The target is the ribosome-associated translation inhibitor RaiA from Kribbella, possibly a single domain of it.

Target sequence: MTDQLTDVPLQLTLRGVTPRGPVSDALRKIERVLRRSPMTVLQARVVISTENNPAQRHPARIEVSALADGKPIRAHAVAGDITTAADQVIDRLDQRLDQVRSRNRTTHRRPRTATPRVWRHGGLPPKLVAARSEDHSRVIKRKTYLLTPMTAEQAADEMELLDHDFYLFIDAETGADAVVHRRHDGGYGVLGPTADAAGPQGSCSRPPVLTAAQARERLALTADRFLFYRDPDDDRARVLYRRYDGSYGLLVAS

Starting nanobody, numbered sequentially along the chain: QVKLEESGGGLVQAGGSLRLSCAASERTFNRYSVAWFRQAPGAEREFVAVINSSGGSTYYADSVKGRFTISRDNAKVTVYLQMNNLKREDTAVYFCAVDELGLLINNKLIYDYWGQGTQVTVSS

Modelled complex:
């Protein structure tokens, strides 16, 4: 019995969408990216969803998760339609597979300099989005994450794998909650009371302690994409951020 | 379009075996992934197994893993489902279906062409 080629099974979930050309094309492209990887890809799960809400600017969402040589990878995209979300998720999957493969083959030489641990990437600076004129009581999407200790470099790599503008983590060097984010010059920055806060970390104040309502009010008064703060009840990190539909999202450290 | 015919269903005692066949008239069938689904009375169709076009890759529902084996013979334009150690909960109408994309997918909504089904009844 000859095993020439191993297709990647997809555990598919569809929410609010019926199979049509765009869904079929997305699935074919996702499977192809996973199959052509030189790594063993297991437990591939694909979720394709749409929201039938006219206020949603980005109603289409695709999430892909899998194990590549035992290492978890995740990619997601939100967009105006499934075709656009698929193109984005496929690019991100390909990059994440390349990134995992490169780490397996290469003994990384860490920077020999004292410069900040900032990665340059080819993306444009994050777009600043003014607060929408709509109701301040807009629904907050709350997501709780189990944070793991990592270096800021590892957190930046994770942020790139998830294609986010920021990433909440536990800084392995300080033991404190921190956020890595994209700077407008294309590099990365780190927020939090860490030793890597440009040397004199004592001069970098801890993130403000705010209630959710105070955080929303503060963020609404700025053009910033997100606000890193601490919750008064558990002194753990929160990231309040603007979603593409103009509503707010909340990341909760646990 | 692709016409699918299932055969091999019937009555069998628990612990017994059956082999289902899904045959097609057109050789384009050999380019498709072929899946088996089943539907018990009053239930929705559920995924059983799928095989890719070459027969080199398969994927099974947890409920049948280790008991059922999907295979294909492209020279005969036929896909088989060998069902061993049958249980009462395996009683259902079994359908074959094809996915023109050639993917191994466990969601019935992707499959465009279906057979008429063959009854499998497992008695005590």
């Amino acid at each position: 019995m000859t095993d020439q080629l191993t297709d990647v099974p997809l555990q598919l979930t569809l929410r609010g969408v019926t199979p049509r050309g765009p869904v079929s094309d997305a699935l074919r492209k996702i499977e192809r990216v996973l199959r052509r990887s030189p790594m063993t890809v297991l437990q591939a799960r694909v979720v394709i969803s749409t929201e039938n809400n006219p206020a949603q600017r980005h109603p289409a969402r695709i999430e892909v998760s899998a194990l590549a040589d035992g290492k978890p990878i995740r990619a997601h995209a939100v967009a105006g339609d499934i075709t656009t979300a698929a193109d984005q998720v496929i690019d991100r999957l390909d990059q994440r597979l390349d990134q995992v493969r490169s780490r397996n083959r290469t003994t990384h030489r860490r920077p020999r300099t004292a410069t900040p641990r900032v990665w340059r990437h080819g993306g444009l600076p994050p777009k600043l989005v003014a607060a929408r004129s709509e109701d301040h009581s807009r629904v907050i999407k709350r997501k709780t994450y189990l944070l793991t200790p990592m270096t800021a470099e590892q957190a930046a790599d994770e942020m790139e794998l998830l294609d986010h503008d920021f990433y909440l983590f536990i800084d392995a060097e300080t033991g404190a909650d921190a956020v890595v984010h994209r700077r407008h010059d294309g590099g990365y920055g780190v927020l939090g009371p860490t030793a890597d806060a440009a040397g004199p970390q004592g001069s970098c104040s801890r993130p403000p302690v705010l209630t959710a309502a105070q955080a929303r009010e503060r963020l609404a008064l700025t053009a910033d994409r997100f606000l890193f703060y601490r919750d008064p009840d558990d002194d753990r990190a929160r990231v309040l951020y603007r979603r593409y539909d103009g509503s707010y999202g909340l990341l909760v450290a646990s | 379009q692709v016409k699918l015919e299932e055969s091999g269903g019937g009555l069998v005692q628990a612990g017994g075996s059956l082999r289902l066949s899904c045959a097609a008239s057109e050789r384009t069938f050999n380019r498709y992934s072929v899946a088996w689904f089943r539907q018990a009375p009053g239930a929705e169709r559920e995924f059983v197994a799928v095989i890719n076009s070459s027969g080199g890759s398969t994927y099974y529902a947890d409920s049948v893993k280790g008991r059922f084996t999907i295979s294909r013979d492209n020279a005969k334009v036929t896909v088989y489902l060998q069902m061993n150690n049958l249980k009462r909960e395996d009683t259902a109408v079994y359908f074959c279906a094809v996915d023109e994309l050639g993917l191994l997918i466990n969601n019935k909504l992707i499959y465009d062409y279906w057979g008429q089904g063959t009854q499998v009844t497992v008695s005590s």

Every structure and outcome here is a prediction, with no binding measured at the bench.

Round 1 introduces E100L/K108P/L109R into the binder's CDR3, and the model predicts much tighter binding. Positions 100 and 108 have no steady target contact before or after. Arg109 lies against the target's Leu14 and Pro19, as leucine did, and adds a hydrogen bond to the Val17 backbone, while the binder's Ile110 loses touch with Pro19. This round alone cannot apportion the gain. All three mutations carry forward as the baseline.

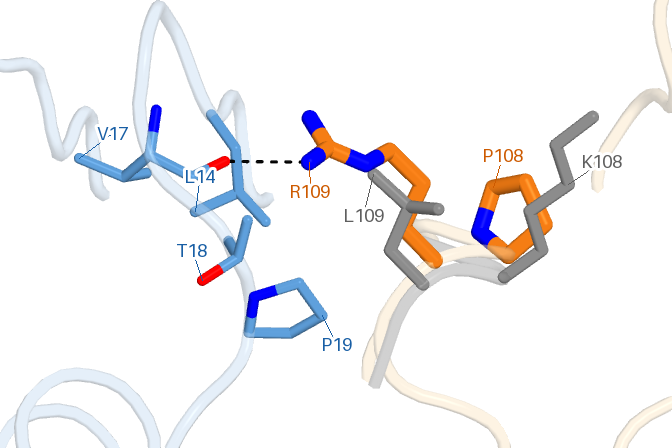
L109R and K108P near target Leu14, Val17, Thr18 and Pro19, with old side chains gray, new ones orange and target residues blue. Dashes in these pictures mark polar contacts in a single prediction; a bond that most other predictions lack is treated as absent in the text.

Round 2 tests L104Y in CDR3, and predicted binding deteriorates sharply. Leu104 rests on the target's Asp7 and Pro9 and forms a backbone-to-backbone hydrogen bond with Leu10. With tyrosine, no reliable complex emerges, perhaps because the ring is too bulky for a spot where the backbones meet. The baseline stays.

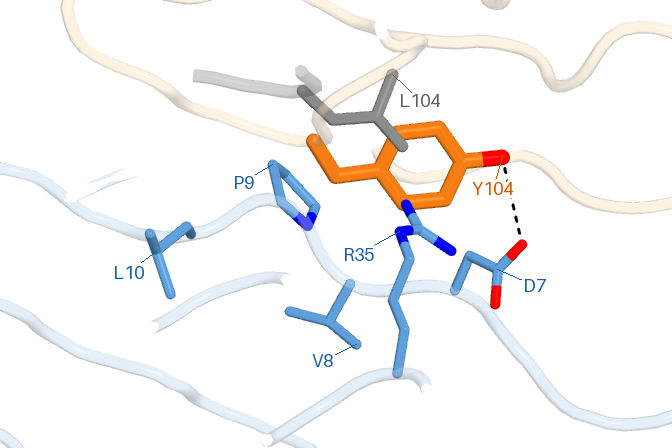
L104Y with target Asp7, Val8, Pro9, Leu10 and Arg35.

In round 3, computed binding after N107R is far worse than the baseline's. Asn107 in CDR3 sits against Leu12 on a target strand and hydrogen-bonds to its backbone. The arginine variant cannot be placed with confidence, which suggests that a short amide suits this close approach better than a long, charged chain.

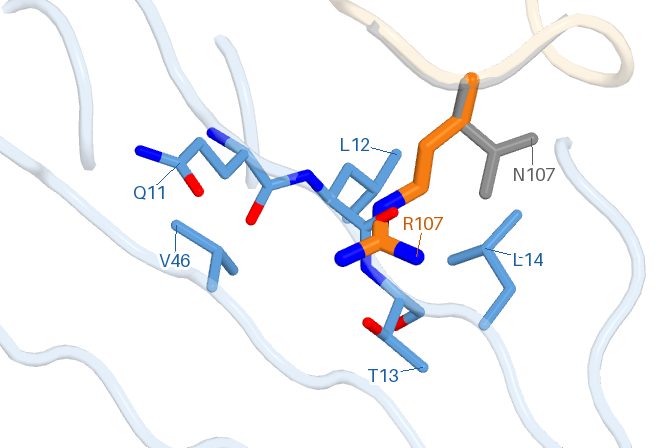
N107R overlaid on the earlier pose, with target Gln11, Leu12, Thr13, Leu14 and Val46.

Round 4 assesses R109T, and the variant is predicted to bind less strongly than the baseline. Threonine keeps Pro19 but gives up the Leu14 contact and the hydrogen bond to Val17. The binder's Ile110 returns to Pro19, apparently without making up the loss. Threonine seems too short to span this patch, so Arg109 stays.

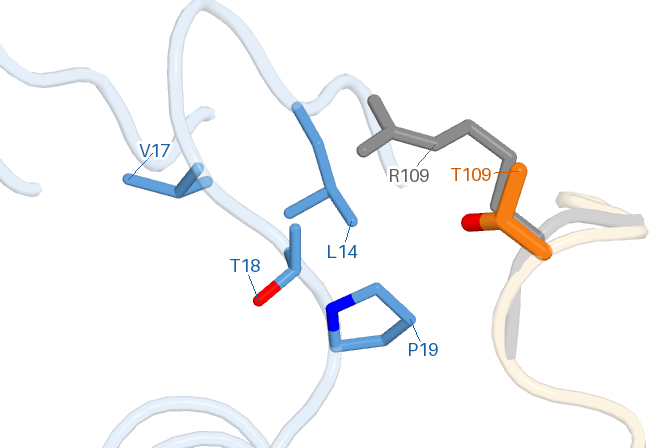
R109T with target Leu14, Val17, Thr18 and Pro19.

Round 5 tries R109L, which is expected to leave the binder holding the target about as tightly. Leucine covers Leu14 and Pro19 without the Val17 hydrogen bond, and the binder's Asn106 loses a backbone bond to target Leu10. Nonpolar coverage thus seems to matter more than arginine's hydrogen bond. Since this mutation restores the starting residue, it also points to E100L, K108P or both as the main source of the first round's gain. The baseline keeps arginine.

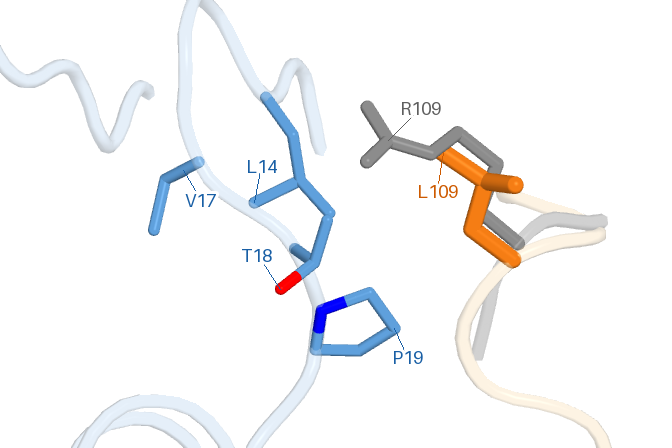
R109L with target Leu14, Val17, Thr18 and Pro19.

For round 6's S57Q/Y59E/L101Q variant, modelled binding falls steeply. In the baseline's CDR2, Ser57 touches target Asp7 and hydrogen-bonds to its backbone, while Tyr59 lies on Pro9 and Gln11 and hydrogen-bonds to the latter. Leu101 in CDR3 meets Ser24 on a target helix. The variant has no dependable pose. Trading a ring and a leucine for polar groups may cost packing, but the mutations cannot be judged separately.

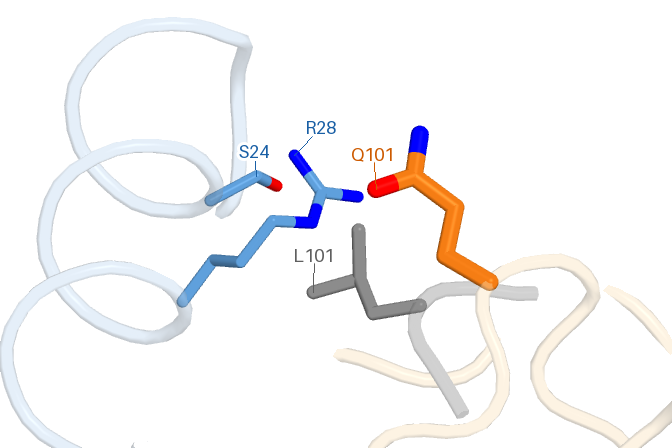
L101Q overlaid on the earlier pose, with target Ser24 and Arg28.

In round 7, predicted binding after S57K/L101F/R109M is far below the baseline's. Lys57 only grazes Thr6 and Asp7, losing serine's hydrogen bond despite a charge that might suit aspartate. Phe101 keeps Ser24 and adds Arg28, while Met109 retains only Leu14. The binder's Ile105 gains contact with target Leu10, but Asn106 loses its backbone bond there. The lost hydrogen bonds and Pro19 contact may outweigh the new packing, though no single mutation can be blamed.

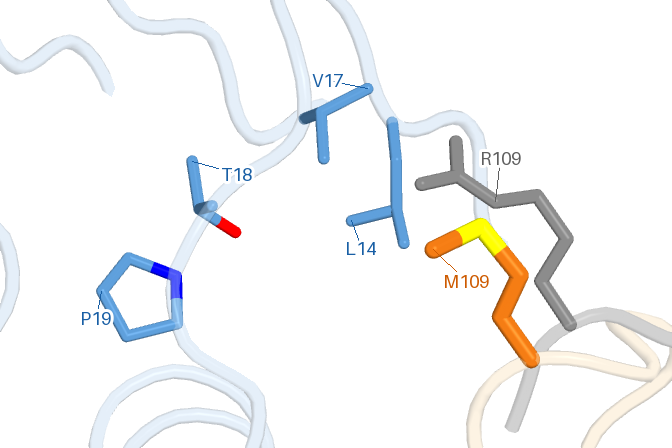
R109M with target Leu14, Val17, Thr18 and Pro19.

Round 8 examines R109E, and the variant is computed to bind much less strongly than the baseline. No trustworthy pose remains. Glutamate offers less nonpolar surface to Leu14 and Pro19 than leucine does, and it cannot donate a side-chain hydrogen bond as arginine can. Its negative charge is probably unwelcome on this patch.

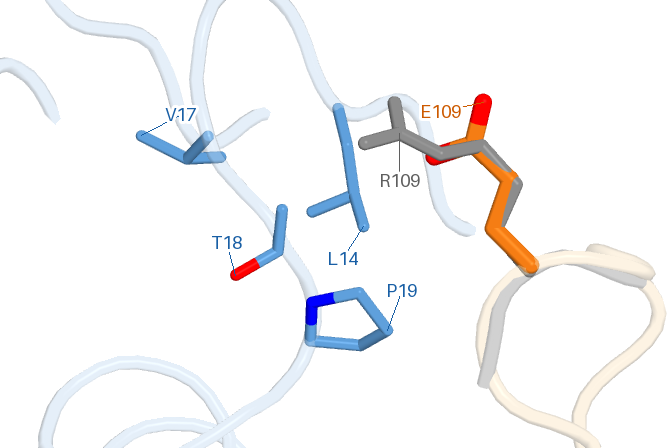
R109E with target Leu14, Val17, Thr18 and Pro19.

Round 9 makes N52T/S57G/Y59N in CDR2, which is predicted to leave the binder far more weakly attached. Asn52 and Ser57 both hydrogen-bond to target Asp7 in the baseline, and Tyr59 covers Pro9 and Gln11. The model finds no convincing arrangement for the variant. All three replacements are smaller, so together they may fall short of this stretch of the target.

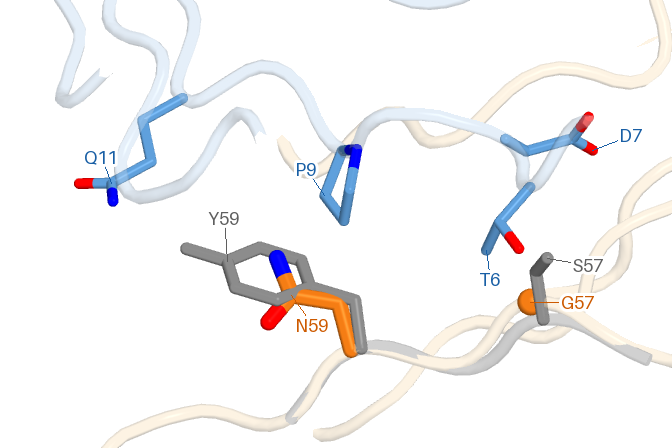
Y59N and S57G overlaid on the earlier pose, with target Thr6, Asp7, Pro9 and Gln11.

For round 10's I105V/N106G/R109E variant, expected binding drops heavily. Baseline Ile105 leans on target Leu12, while Asn106 touches Gln11 and hydrogen-bonds to the backbones of Leu10 and Leu12. The variant's placement is uncertain. Trimming these side chains could loosen the grip on the strand, but R109E alone already has this effect, so the other mutations remain unjudged.

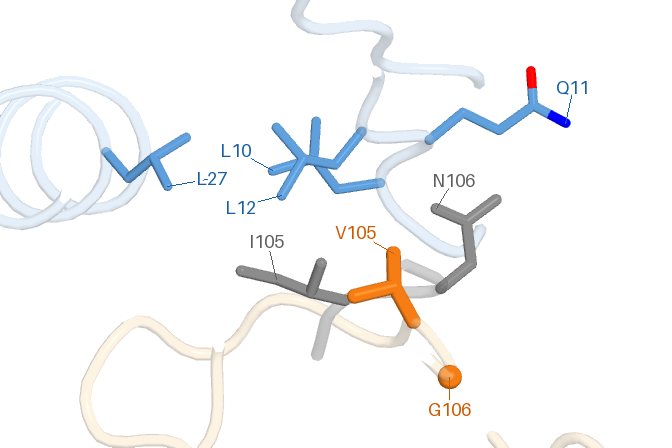
I105V and N106G with target Leu10, Gln11, Leu12 and Leu27.

In round 11, modelled binding after N52H/S57H/N106R is much poorer than the baseline's. Larger side chains replace the compact hydrogen-bonding residues at target Asp7 and along Leu10 to Leu12, and no reliable pose results. Crowding is a plausible cause, though its location is unresolved.

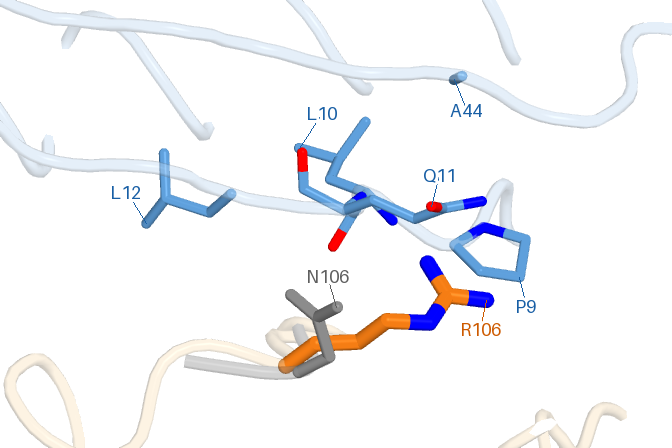
N106R overlaid on the earlier pose, with target Pro9, Leu10, Gln11, Leu12 and Ala44.

Round 12 assesses D99N in CDR3, and the variant is predicted to bind more strongly than the baseline. Neither aspartate nor asparagine touches the target steadily, so contacts do not explain the gain. Removing the negative charge while keeping the shape may favor the loop's bound conformation. D99N joins the baseline.

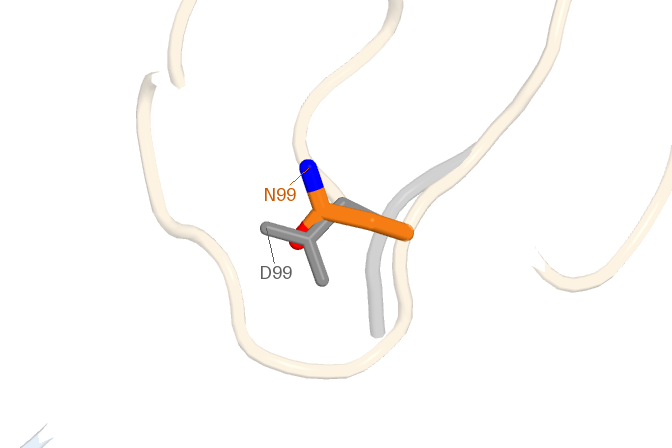
D99N, with no target residue close enough to be drawn.

Round 13 tries L104F, which is expected to leave the binder holding the target far less tightly. Phenylalanine preserves leucine's contacts with Asp7 and Pro9 and the backbone bond to Leu10, and the binder's Ile110 gains Pro19. However, Ser57 in CDR2 loses both its packing and its hydrogen bond at Asp7. The ring may push these apart, which would fit the result with tyrosine. Leu104 stays.

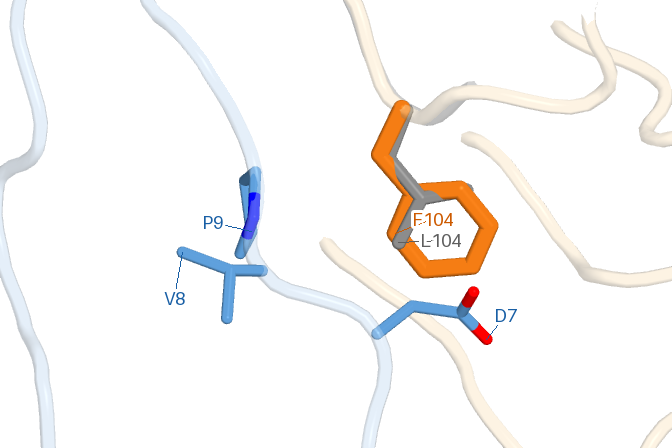
L104F with target Asp7, Val8 and Pro9.

For round 14's G102D variant, predicted binding is essentially unchanged. Glycine and aspartate at this CDR3 position both only brush target Asp7. The added side chain presumably stays far enough away to avoid much repulsion, and it is not carried forward.

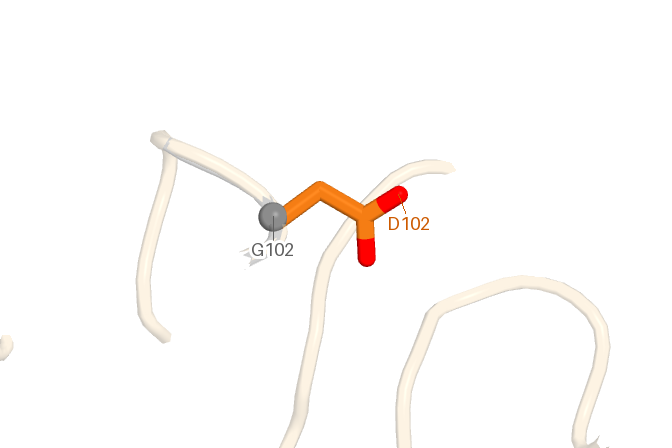
G102D, with no target residue close enough to be drawn.

In round 15, computed binding after Y59V/G102A/L104S is far worse than the baseline's, and the variant has no credible pose. Tyr59 and Leu104 both rest on target Pro9, so shrinking them together probably leaves its nonpolar ring uncovered. G102A seems a less likely cause, since that position tolerates aspartate, but no mutation is isolated here.

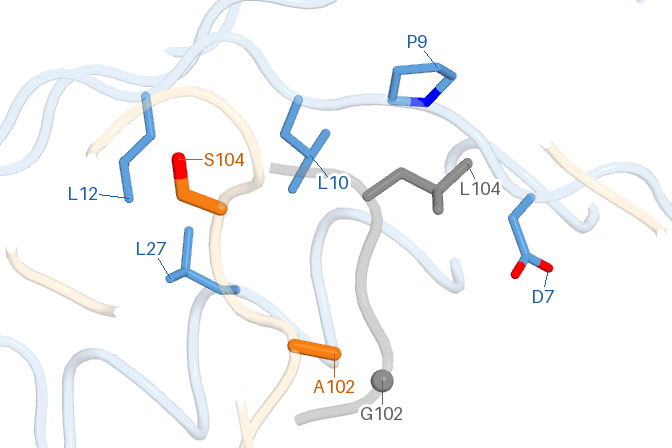
L104S and G102A overlaid on the earlier pose, with target Asp7, Pro9, Leu10, Leu12 and Leu27.

The best design overall is D99N/E100L/K108P/L109R, with a confidently modelled interface and far better predicted binding than the starting nanobody.

Final sequence: QVKLEESGGGLVQAGGSLRLSCAASERTFNRYSVAWFRQAPGAEREFVAVINSSGGSTYYADSVKGRFTISRDNAKVTVYLQMNNLKREDTAVYFCAVNLLGLLINNPRIYDYWGQGTQVTVSS

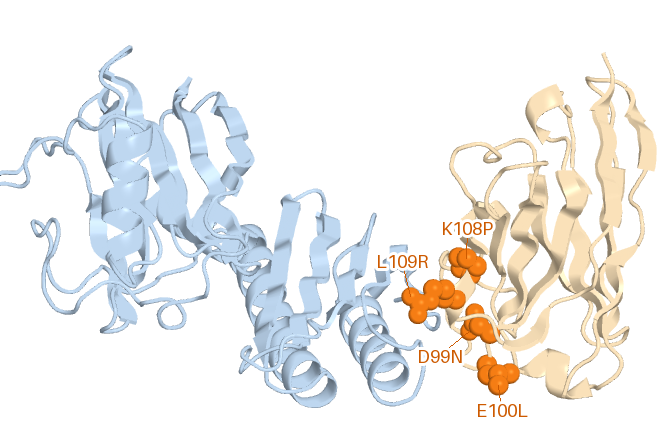
The final complex, with the target pale blue, the binder pale orange and side chains that differ from the start as orange spheres.

The predictions favor a binder that follows the target's loop and strand from Asp7 to Leu14. Compact polar residues supply the hydrogen bonds, with Asn52 and Ser57 at target Asp7, and Asn106 and Asn107 at the Leu12 backbone. Tyr59 and Leu104 cover Pro9, Leu104 also pairs with the Leu10 backbone, and Ile105 rests on Leu12. On the target's helix, the binder's Leu101 meets Ser24 and Leu103 meets Leu27, Arg28 and Glu31. Position 109 wants enough hydrocarbon to reach Leu14, which arginine or leucine provides.

Single mutations argue against aromatic rings at 104, arginine at 107, and threonine or especially glutamate at 109. Changes at 52, 57, 59, 101, 105 and 106 fare poorly only in combinations, so those preferences are less certain, and Leu103 is untested. The predicted gains appear to come from CDR3 positions without steady target contact, favoring Asn99 and the Leu100/Pro108 pair over the charged residues they replace.